Side-chain changes in a minibinder against an IclR family regulator

The starting design is an 86-residue, three-helix minibinder that sits against an IclR family transcriptional regulator from Pasteurellaceae, mainly through its first and third helices. Every structure and outcome here is computed rather than measured.

Target sequence: MTELKGTDNKATRRVLNVIRALKGYSLGGLSNTEIAERLHESPVNITRALAVLIDEGFAIKLDNGRFALSIQVLQIATAHSNECNSAIDRVHQLNQRIAAGALN

Starting design: SSTLLRHGREAWEVLQGLTNDLIASHRRRGNEAAVRDLKRLYDDMERAFNLLDALLQQPEPDMAKVEAIIKEIEGLIARVFAYVGQ

In silico complex, binder last:
């Protein structure tokens, strides 16, 4: 299969890196300055990236002036978890049936 | 109500569901150690989110206590997510 290659897009990559920087700060968030420092980016570029995330509903601005990932991101992660656990449960149930048959 | 107050309430609703689903899944697989740990995490999160909610409803919230409980909750969330896909 051909590897997917796109044009280098610093603005798009920056938006995704802001999501990564907010990992672990889901409730209290980080300031623009804290994000900029972690990503080695200018505050202007981080403000632009945050604006995109807020417009798309992936980030929110909190009363303390910090930014956190929105509940939409948590819901996506939870749905993914449920799908993974359902698959694990099905494999576990199959293995129990195989093991029960092997003990005959 | 503040954006932090609403954000906390919405987060707790989703995390209750996630944690209960993880408990049910691990119980079905017979992983009783995970079940006990997840139940403890649930109780700790419930206490911490209730405290956060109460603090944020005060007219002038004690922001040092708010920040401390936020850090505790964020640590608890990380521990719950360690069970995702296990």
């Amino acid at each position: 299969m051909t590897e997917l290659k796109g044009t280098d897009n610093k603005a798009t990559r920056r938006v995704l890196n802001v999501i990564r920087a907010l990992k672990g700060y889901s409730l209290g968030g980080l300031s623009n300055t804290e994000i900029a420092e972690r990503l080695h980016e200018s505050p202007v570029n981080i403000t632009r990236a945050l604006a995109v995330l807020i417009d798309e509903g992936f980030a929110i601005k909190l009363d303390n002036g910090r930014f956190a990932l929105s509940i939409q991101v948590l819901q996506i992660a939870t749905a993914h978890s449920n799908e993974c656990n359902s698959a694990i449960d099905r494999v576990h149930q199959l293995n129990q049936r195989i093991a029960a048959g092997a003990l005959n | 109500s503040s954006t932090l107050l609403r954000h906390g309430r919405e987060a707790w609703e989703v995390l209750q569901g996630l944690t209960n689903d993880l408990i049910a899944s691990h119980r079905r697989r017979g992983n009783e150690a995970a079940v006990r740990d997840l139940k403890r995490l649930y109780d700790d999160m419930e206490r911490a989110f209730n405290l956060l909610d109460a603090l944020l409803q005060q007219p002038e919230p004690d922001m040092a206590k708010v920040e401390a409980i936020i850090k505790e909750i964020e640590g608890l969330i990380a521990r719950v997510f360690a069970y995702v896909g296990q």

Binder helix 1 begins beside target D63, sets H7 among target L27, I60, L62 and I71, and follows a target helix past L74, T78 and N82 until binder R28 and R29 meet target D89. From helix 3, binder I70, I73 and E74 gather around the target loop that carries L27.

1. Is the variant with E10D and G85F likely to gain or lose affinity? It is predicted to lose a great deal. In the starting design, binder E10 rests against target I71, while binder G85 only grazes target C84, N85 and I88. The variant has no reliable placement, so we cannot tell whether the shorter acid or the bulky ring is responsible. The starting design remains the incumbent.

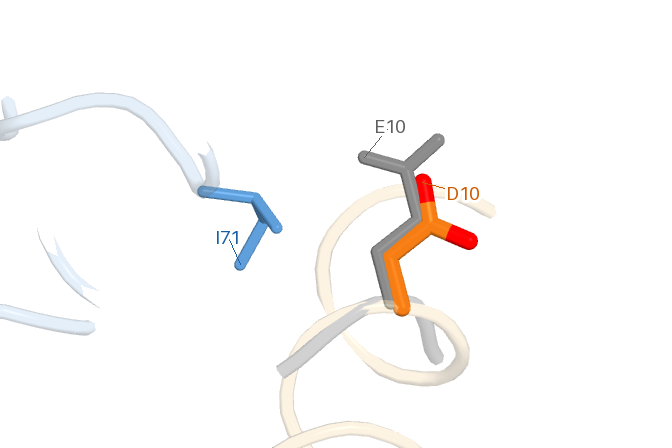
E10D beside target I71, overlaid on the earlier pose, with the old side chain gray, the new one orange and target residues blue. These views use one predicted model apiece and draw its polar contacts as dashes; some don't hold up in repeat predictions, and the text doesn't count them.

2. Do S2D and D21E improve, impair or maintain binding? They likely impair it severely. Binder S2 and D21 hydrogen-bond to target D63 and N82, respectively, and after the changes no convincing complex emerges. An aspartate beside target D63 may be repelled, and a longer glutamate may overshoot its partner, but neither effect is isolated.

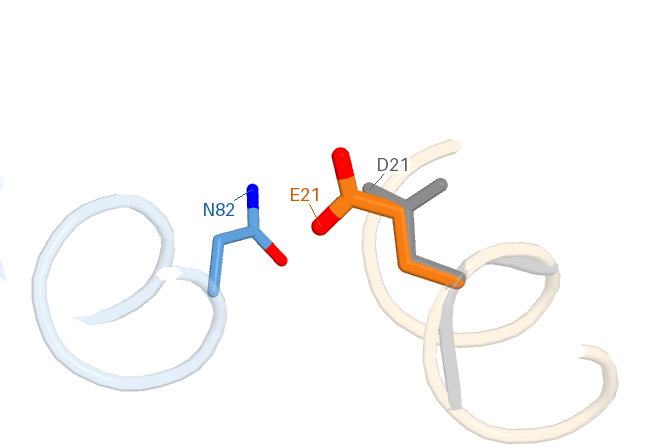
D21E near target N82, overlaid on the earlier pose.

3. How does A54S look for binding? Very poor: predicted binding deteriorates sharply, and the binder's position becomes uncertain. Binder A54, in helix 2, has no lasting contact with the target, so the contacts do not explain this result.

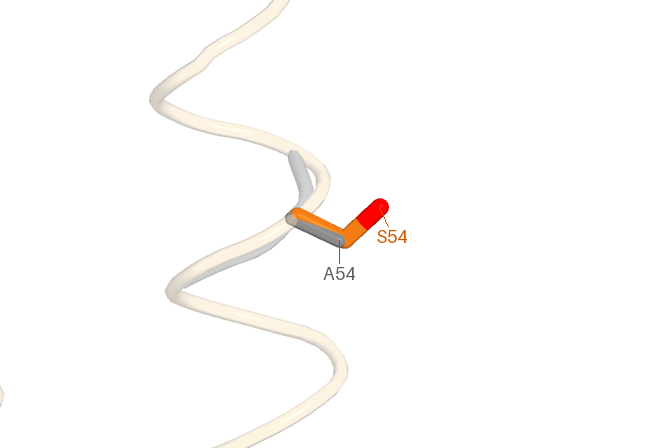
A54S overlaid on the earlier pose, with no target residue close enough to draw.

4. Are L15W and L22N favourable or unfavourable? Neither; predicted binding is about the same, and the incumbent stays. Binder W15 lies against target L74 as the leucine does, and binder N22 turns a glancing contact with target N85 into a hydrogen bond. However, binder D21 loses its bond to target N82, and binder F81 leaves target L74 and A77. The gains and losses plausibly cancel.

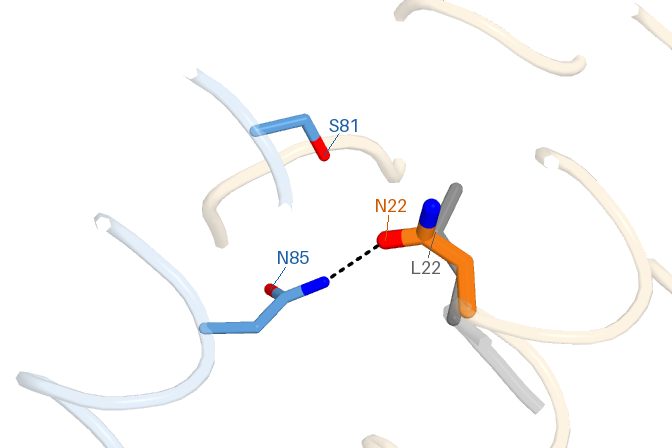
L22N with target S81 and N85.

5. Can S2A and L18F be regarded as beneficial for engaging the target? Yes, they are predicted to help, and this variant becomes the incumbent. Binder A2 still bonds to target D63, using its backbone. Where binder L18 meets target T78, F18 also covers target S81 and N82, although binder F81 loses target A77. The broader ring is a reasonable explanation for the gain, but the alanine may contribute too.

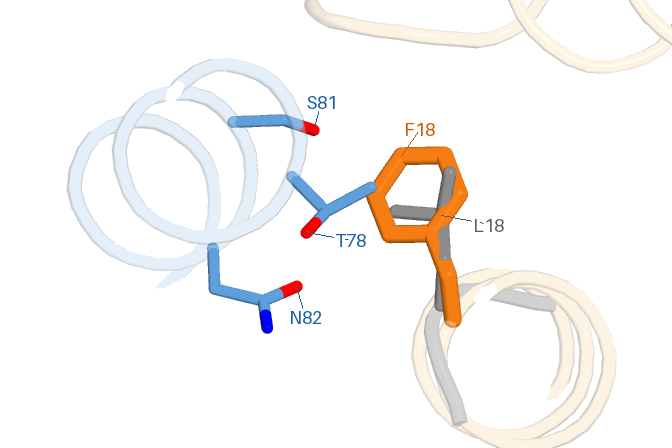
L18F with target T78, S81 and N82.

6. Should we prioritize E74M when choosing binders to make? No; expected binding falls steeply. Binder E74 fits against target G24, Y25 and L27 and hydrogen-bonds to the backbone of target S26, L27 and G28. Methionine keeps only the G24 contact. Binder H7 also loses target S26 and L62, and binder F49 loses target L27. A carboxylate can accept bonds from backbone amides far better than methionine can, which probably anchors this loop.

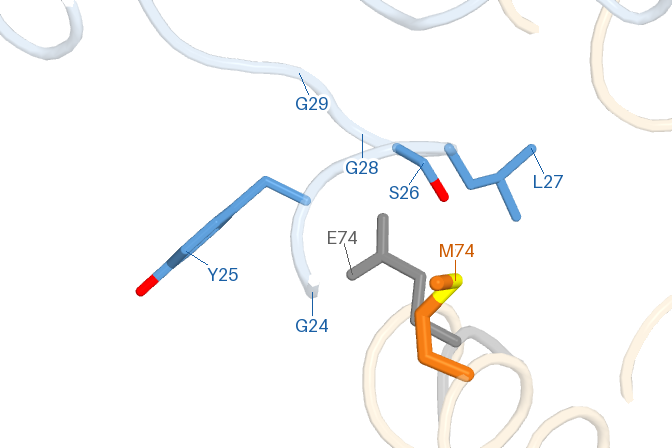
E74M beside the target loop from G24 to G29.

7. Is E10A likely to gain or lose affinity? Likely neither; affinity is predicted to hold, and the change is not kept. Binder A10 touches target I71 as the glutamate does, while binder R29 slips away from target H92. Position 10 apparently has little need for its charge.

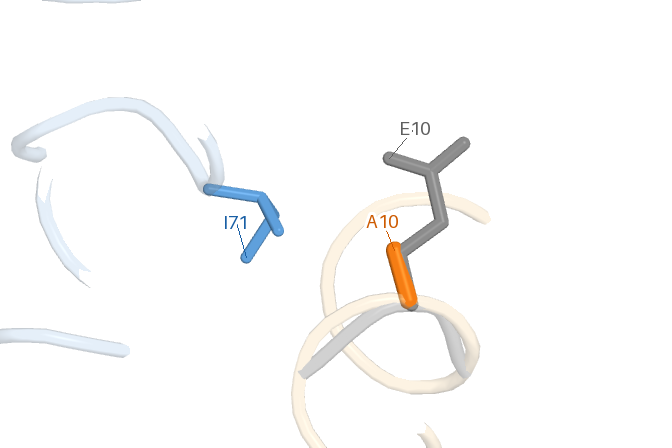
E10A beside target I71.

8. Does R29T improve, impair or maintain binding? It likely impairs it. Binder R29 lies along target I88 and H92 and forms a salt bridge with target D89. Threonine makes no persistent contact, and the bond from binder S25 to target D89 disappears too. A short, neutral side chain seems to lack the reach and charge suited to this acidic spot.

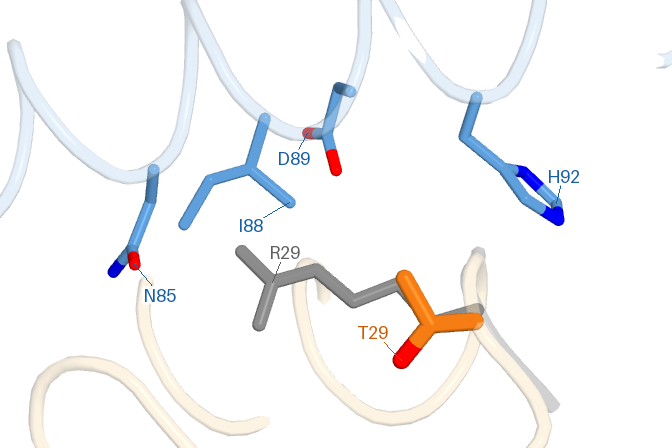
R29T with target N85, I88, D89 and H92.

9. How do L4Y and G85Y look for binding? Poor, with a large predicted decline. Binder L4 leans on target L62, and binder G85 skims target N85 and I88. With both tyrosines present, no dependable arrangement appears. This variant and the one containing G85F both put a ring at position 85, which suggests crowding there, although each carries another change.

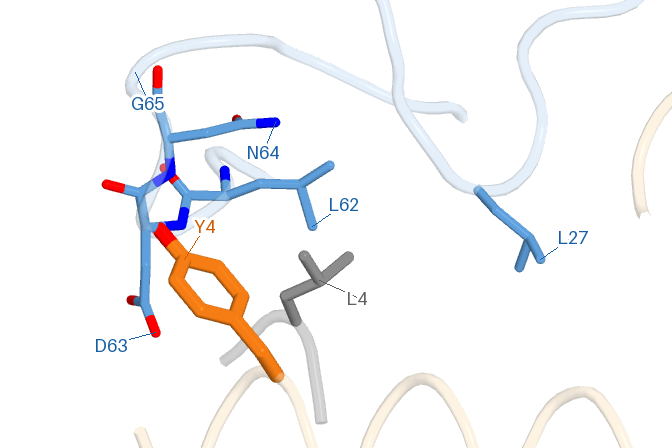
L4Y near target L27, L62 and D63, overlaid on the earlier pose.

10. Are V14I, F18W and E74Y together favourable or unfavourable? Strongly unfavourable in the prediction. In the incumbent, V14 touches target L74 and Q75, F18 covers target T78, S81 and N82, and E74 bonds to the target loop. The variant cannot be placed with confidence. Losing the carboxylate could be enough, given E74M, though the larger side chains on helix 1 may add strain.

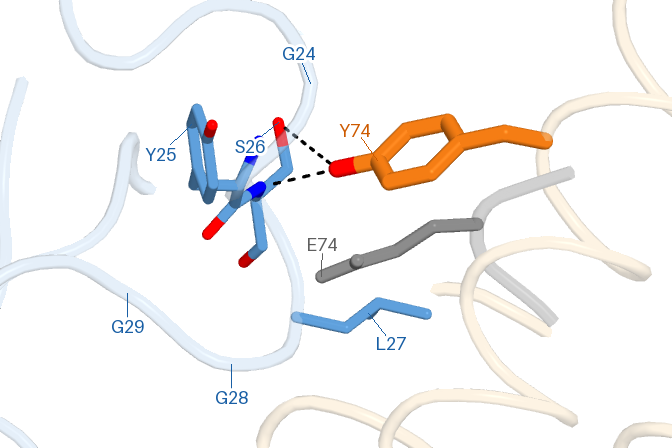
E74Y beside target residues G24 to G29.

11. Can H7S and D21I be regarded as beneficial? No, they are predicted to be highly detrimental. Binder H7 nestles among target L27, I60, L62 and I71 while bonding to the backbone of target S26, and binder D21 bonds to target N82. The variant finds no clear seat. Serine would presumably underfill the histidine's pocket, and an isoleucine side chain cannot hydrogen-bond.

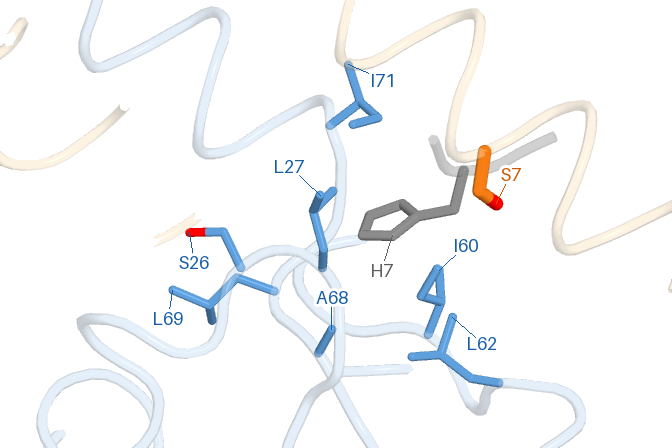
H7S among target S26, L27, I60, L62 and I71, overlaid on the earlier pose.

12. Should we prioritize A11P with L52I? No; modelled binding drops far below the incumbent's, with no trustworthy complex. Binder A11 only brushes target L27, I71 and L74, and binder L52 just reaches target L27, so these contacts explain little. Proline lacks the amide hydrogen that a helix uses and may distort helix 1, but it is not tested alone.

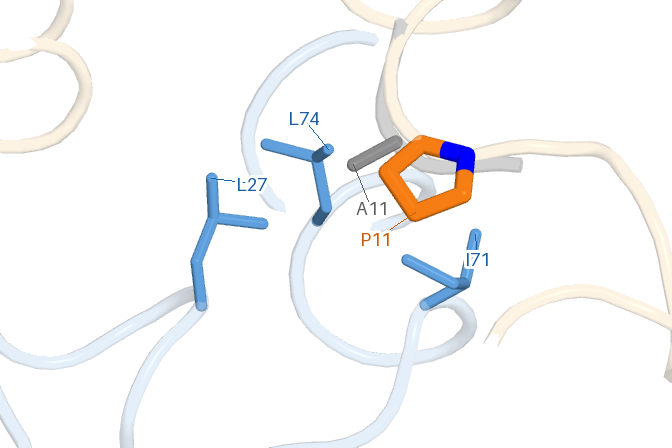
A11P near target L27, I71 and L74, overlaid on the earlier pose.

13. Is the variant with H7E, E10F and F18L likely to gain or lose affinity? It is expected to lose heavily, and its placement is unresolved. The changes put an acid into the largely hydrophobic pocket around binder H7, add a ring beside target I71, and shrink the side chain over target T78. Since the starting design tolerates leucine at position 18, suspicion falls mainly on the other two.

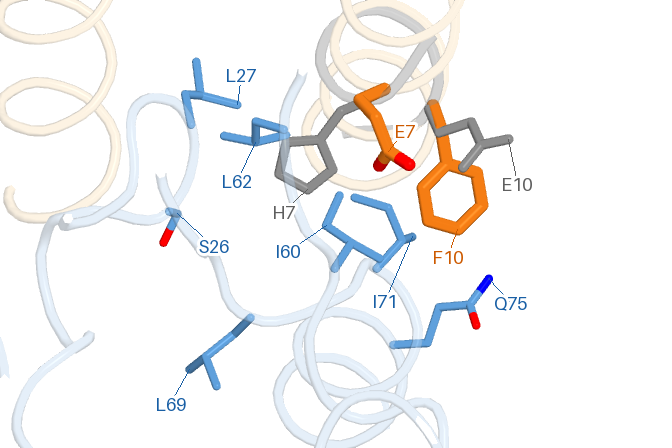
H7E and E10F near target S26, L27, I60, L62, I71 and Q75, overlaid on the earlier pose.

14. Do H7F, S25R and E74A improve, impair or maintain binding? They likely impair it greatly, leaving no credible bound arrangement. Binder H7 and E74 both hydrogen-bond to the target loop's backbone, which phenylalanine and alanine side chains cannot do. Binder S25 bonds to target D89, and although arginine might suit that acid, any benefit is hidden in this combination.

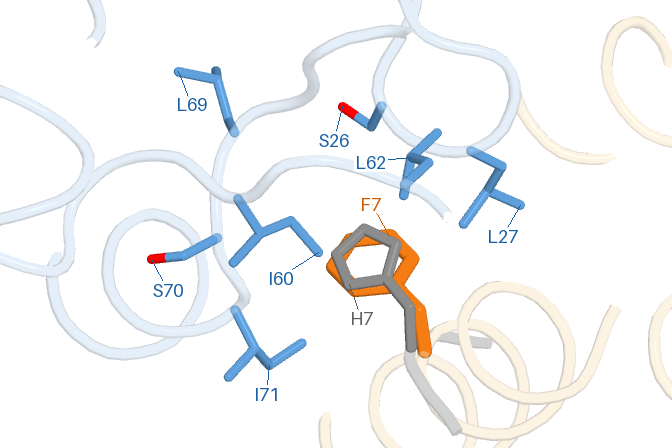
H7F among target S26, L27, I60, L62 and I71.

15. How does H7M alone look for binding? Very poor: computed binding deteriorates drastically, and the binder has no settled position. Here the loss belongs to position 7. Methionine is hydrophobic, like target L27, I60, L62 and I71, but lacks histidine's flat ring and cannot donate a bond to the backbone of target S26. Hydrophobicity alone appears insufficient.

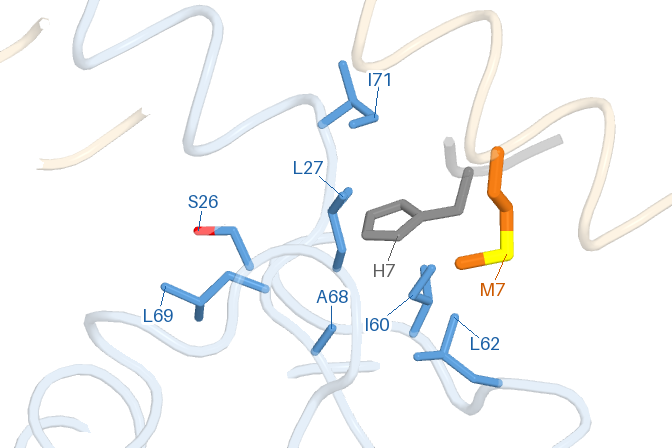
H7M among target S26, L27, I60, L62 and I71, overlaid on the earlier pose.

16. Is H7W favourable or unfavourable? It is predicted to be very unfavourable, again without a reliable complex. Tryptophan offers both a ring and a hydrogen-bond donor, but it is larger and holds that donor elsewhere. The pocket probably needs histidine's particular size and geometry to combine packing with the bond to target S26.

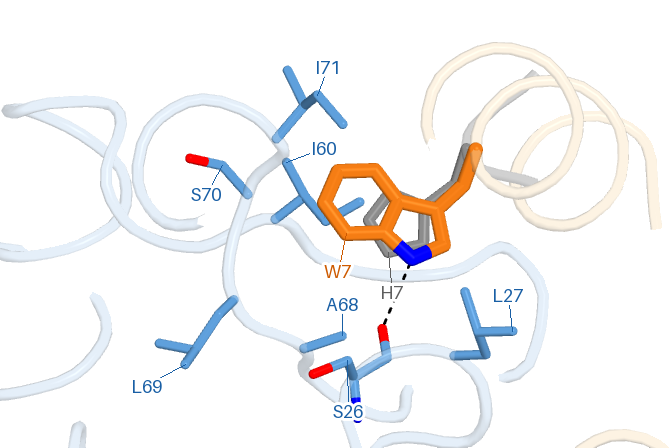
H7W among target S26, L27, I60 and I71.

17. Can D21S, F49Y and F81S be regarded as beneficial? No, they are modelled as detrimental, and the binder sits differently. Binder position 21 gives up its bond to target N82, and binder position 81 gives up its packing against target L74; neither serine finds a steady partner. Binder F49 rests on target L27, whereas Y49 bonds to target N95. Weaker anchors and a new hydroxyl may together encourage the shift.

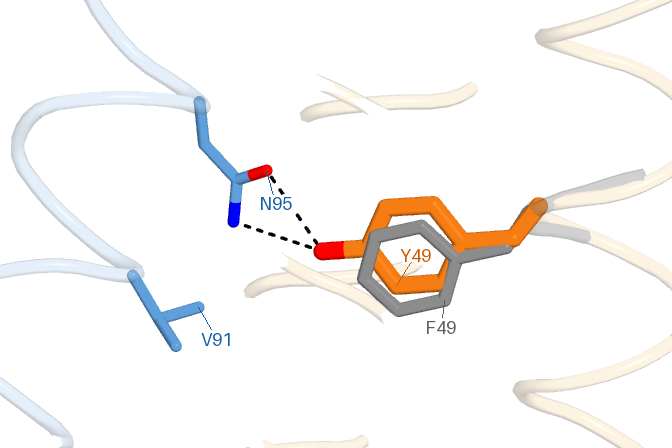
F49Y with target V91 and N95, the old binder overlaid on the new pose.

18. Should we prioritize L52F? Yes; predicted binding rises, and the change joins S2A and L18F in the incumbent. From helix 2, binder L52 scarcely reaches target L27, while F52 packs against it. The larger ring likely buries this hydrophobic loop residue more fully, outweighing the lost bond between binder E74 and the backbone of target S26.

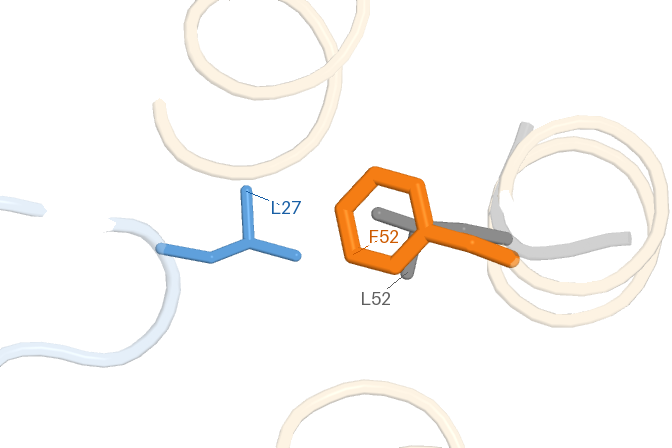
L52F beside target L27.

19. Is the variant with A11M, E13K and V84A likely to gain or lose affinity? It is predicted to gain, and it becomes the incumbent. Binder A11 only grazes target I71 and L74, but M11 settles against target S26 and L27. Binder position 13 has no steady contact before or after, V84A loosens the contact with target S81, and binder R29 loses target H92. The methionine's packing is the most visible explanation, though no variant isolates it.

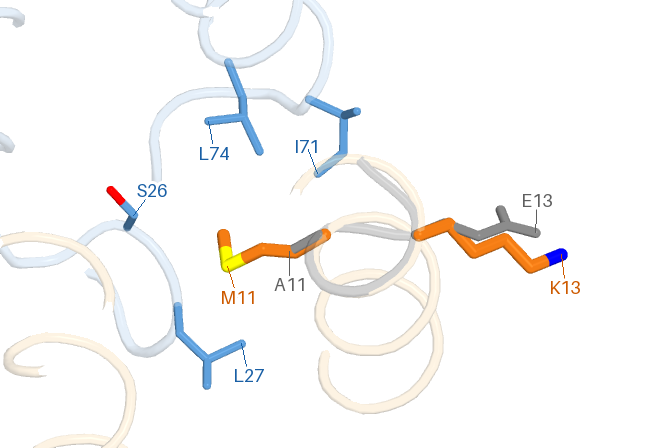
A11M and E13K with target S26, L27, I71 and L74.

The best design overall carries S2A, A11M, E13K, L18F, L52F and V84A. Its predicted binding is far better than that of the starting design, and its interface is modelled with confidence.

Final design: SATLLRHGREMWKVLQGFTNDLIASHRRRGNEAAVRDLKRLYDDMERAFNLFDALLQQPEPDMAKVEAIIKEIEGLIARVFAYAGQ

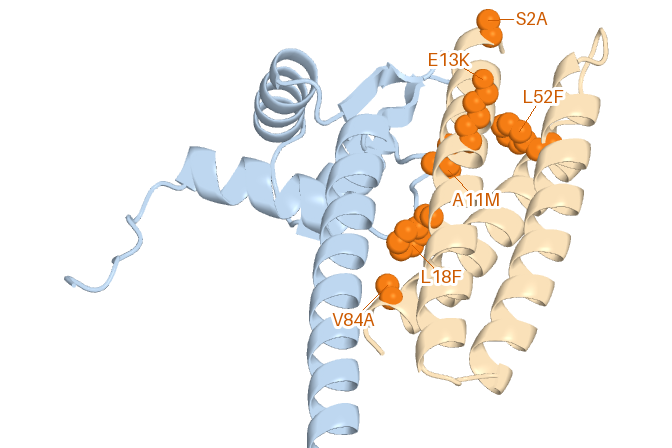
The whole final complex, with the target pale blue, the binder pale orange and side chains that differ from the start as orange spheres.

What, then, does this target want from a binder? The predictions favour a close hold on the loop around target L27, with polar groups for its backbone and hydrophobic groups for its leucine. Binder H7 and E74 supply the backbone hydrogen bonds, and every variant replacing either fares far worse. Binder L4, M11, F52, I70 and I73 surround the leucine, with phenylalanine at position 52 the one gain traced to a single change.

Along the target helix, the predictions favour designs with hydrophobic binder residues at 14, 15 and 81 against target L74, phenylalanine at 18 over target T78 and S81, and arginine at 29 beside target D89. The best design also keeps binder D21 against target N82, while binder position 10 accepts alanine. The predictions argue against serine at binder position 54 and, less certainly because the changes come in combinations, against proline within helix 1, an acid at position 2 and aromatic rings at position 85.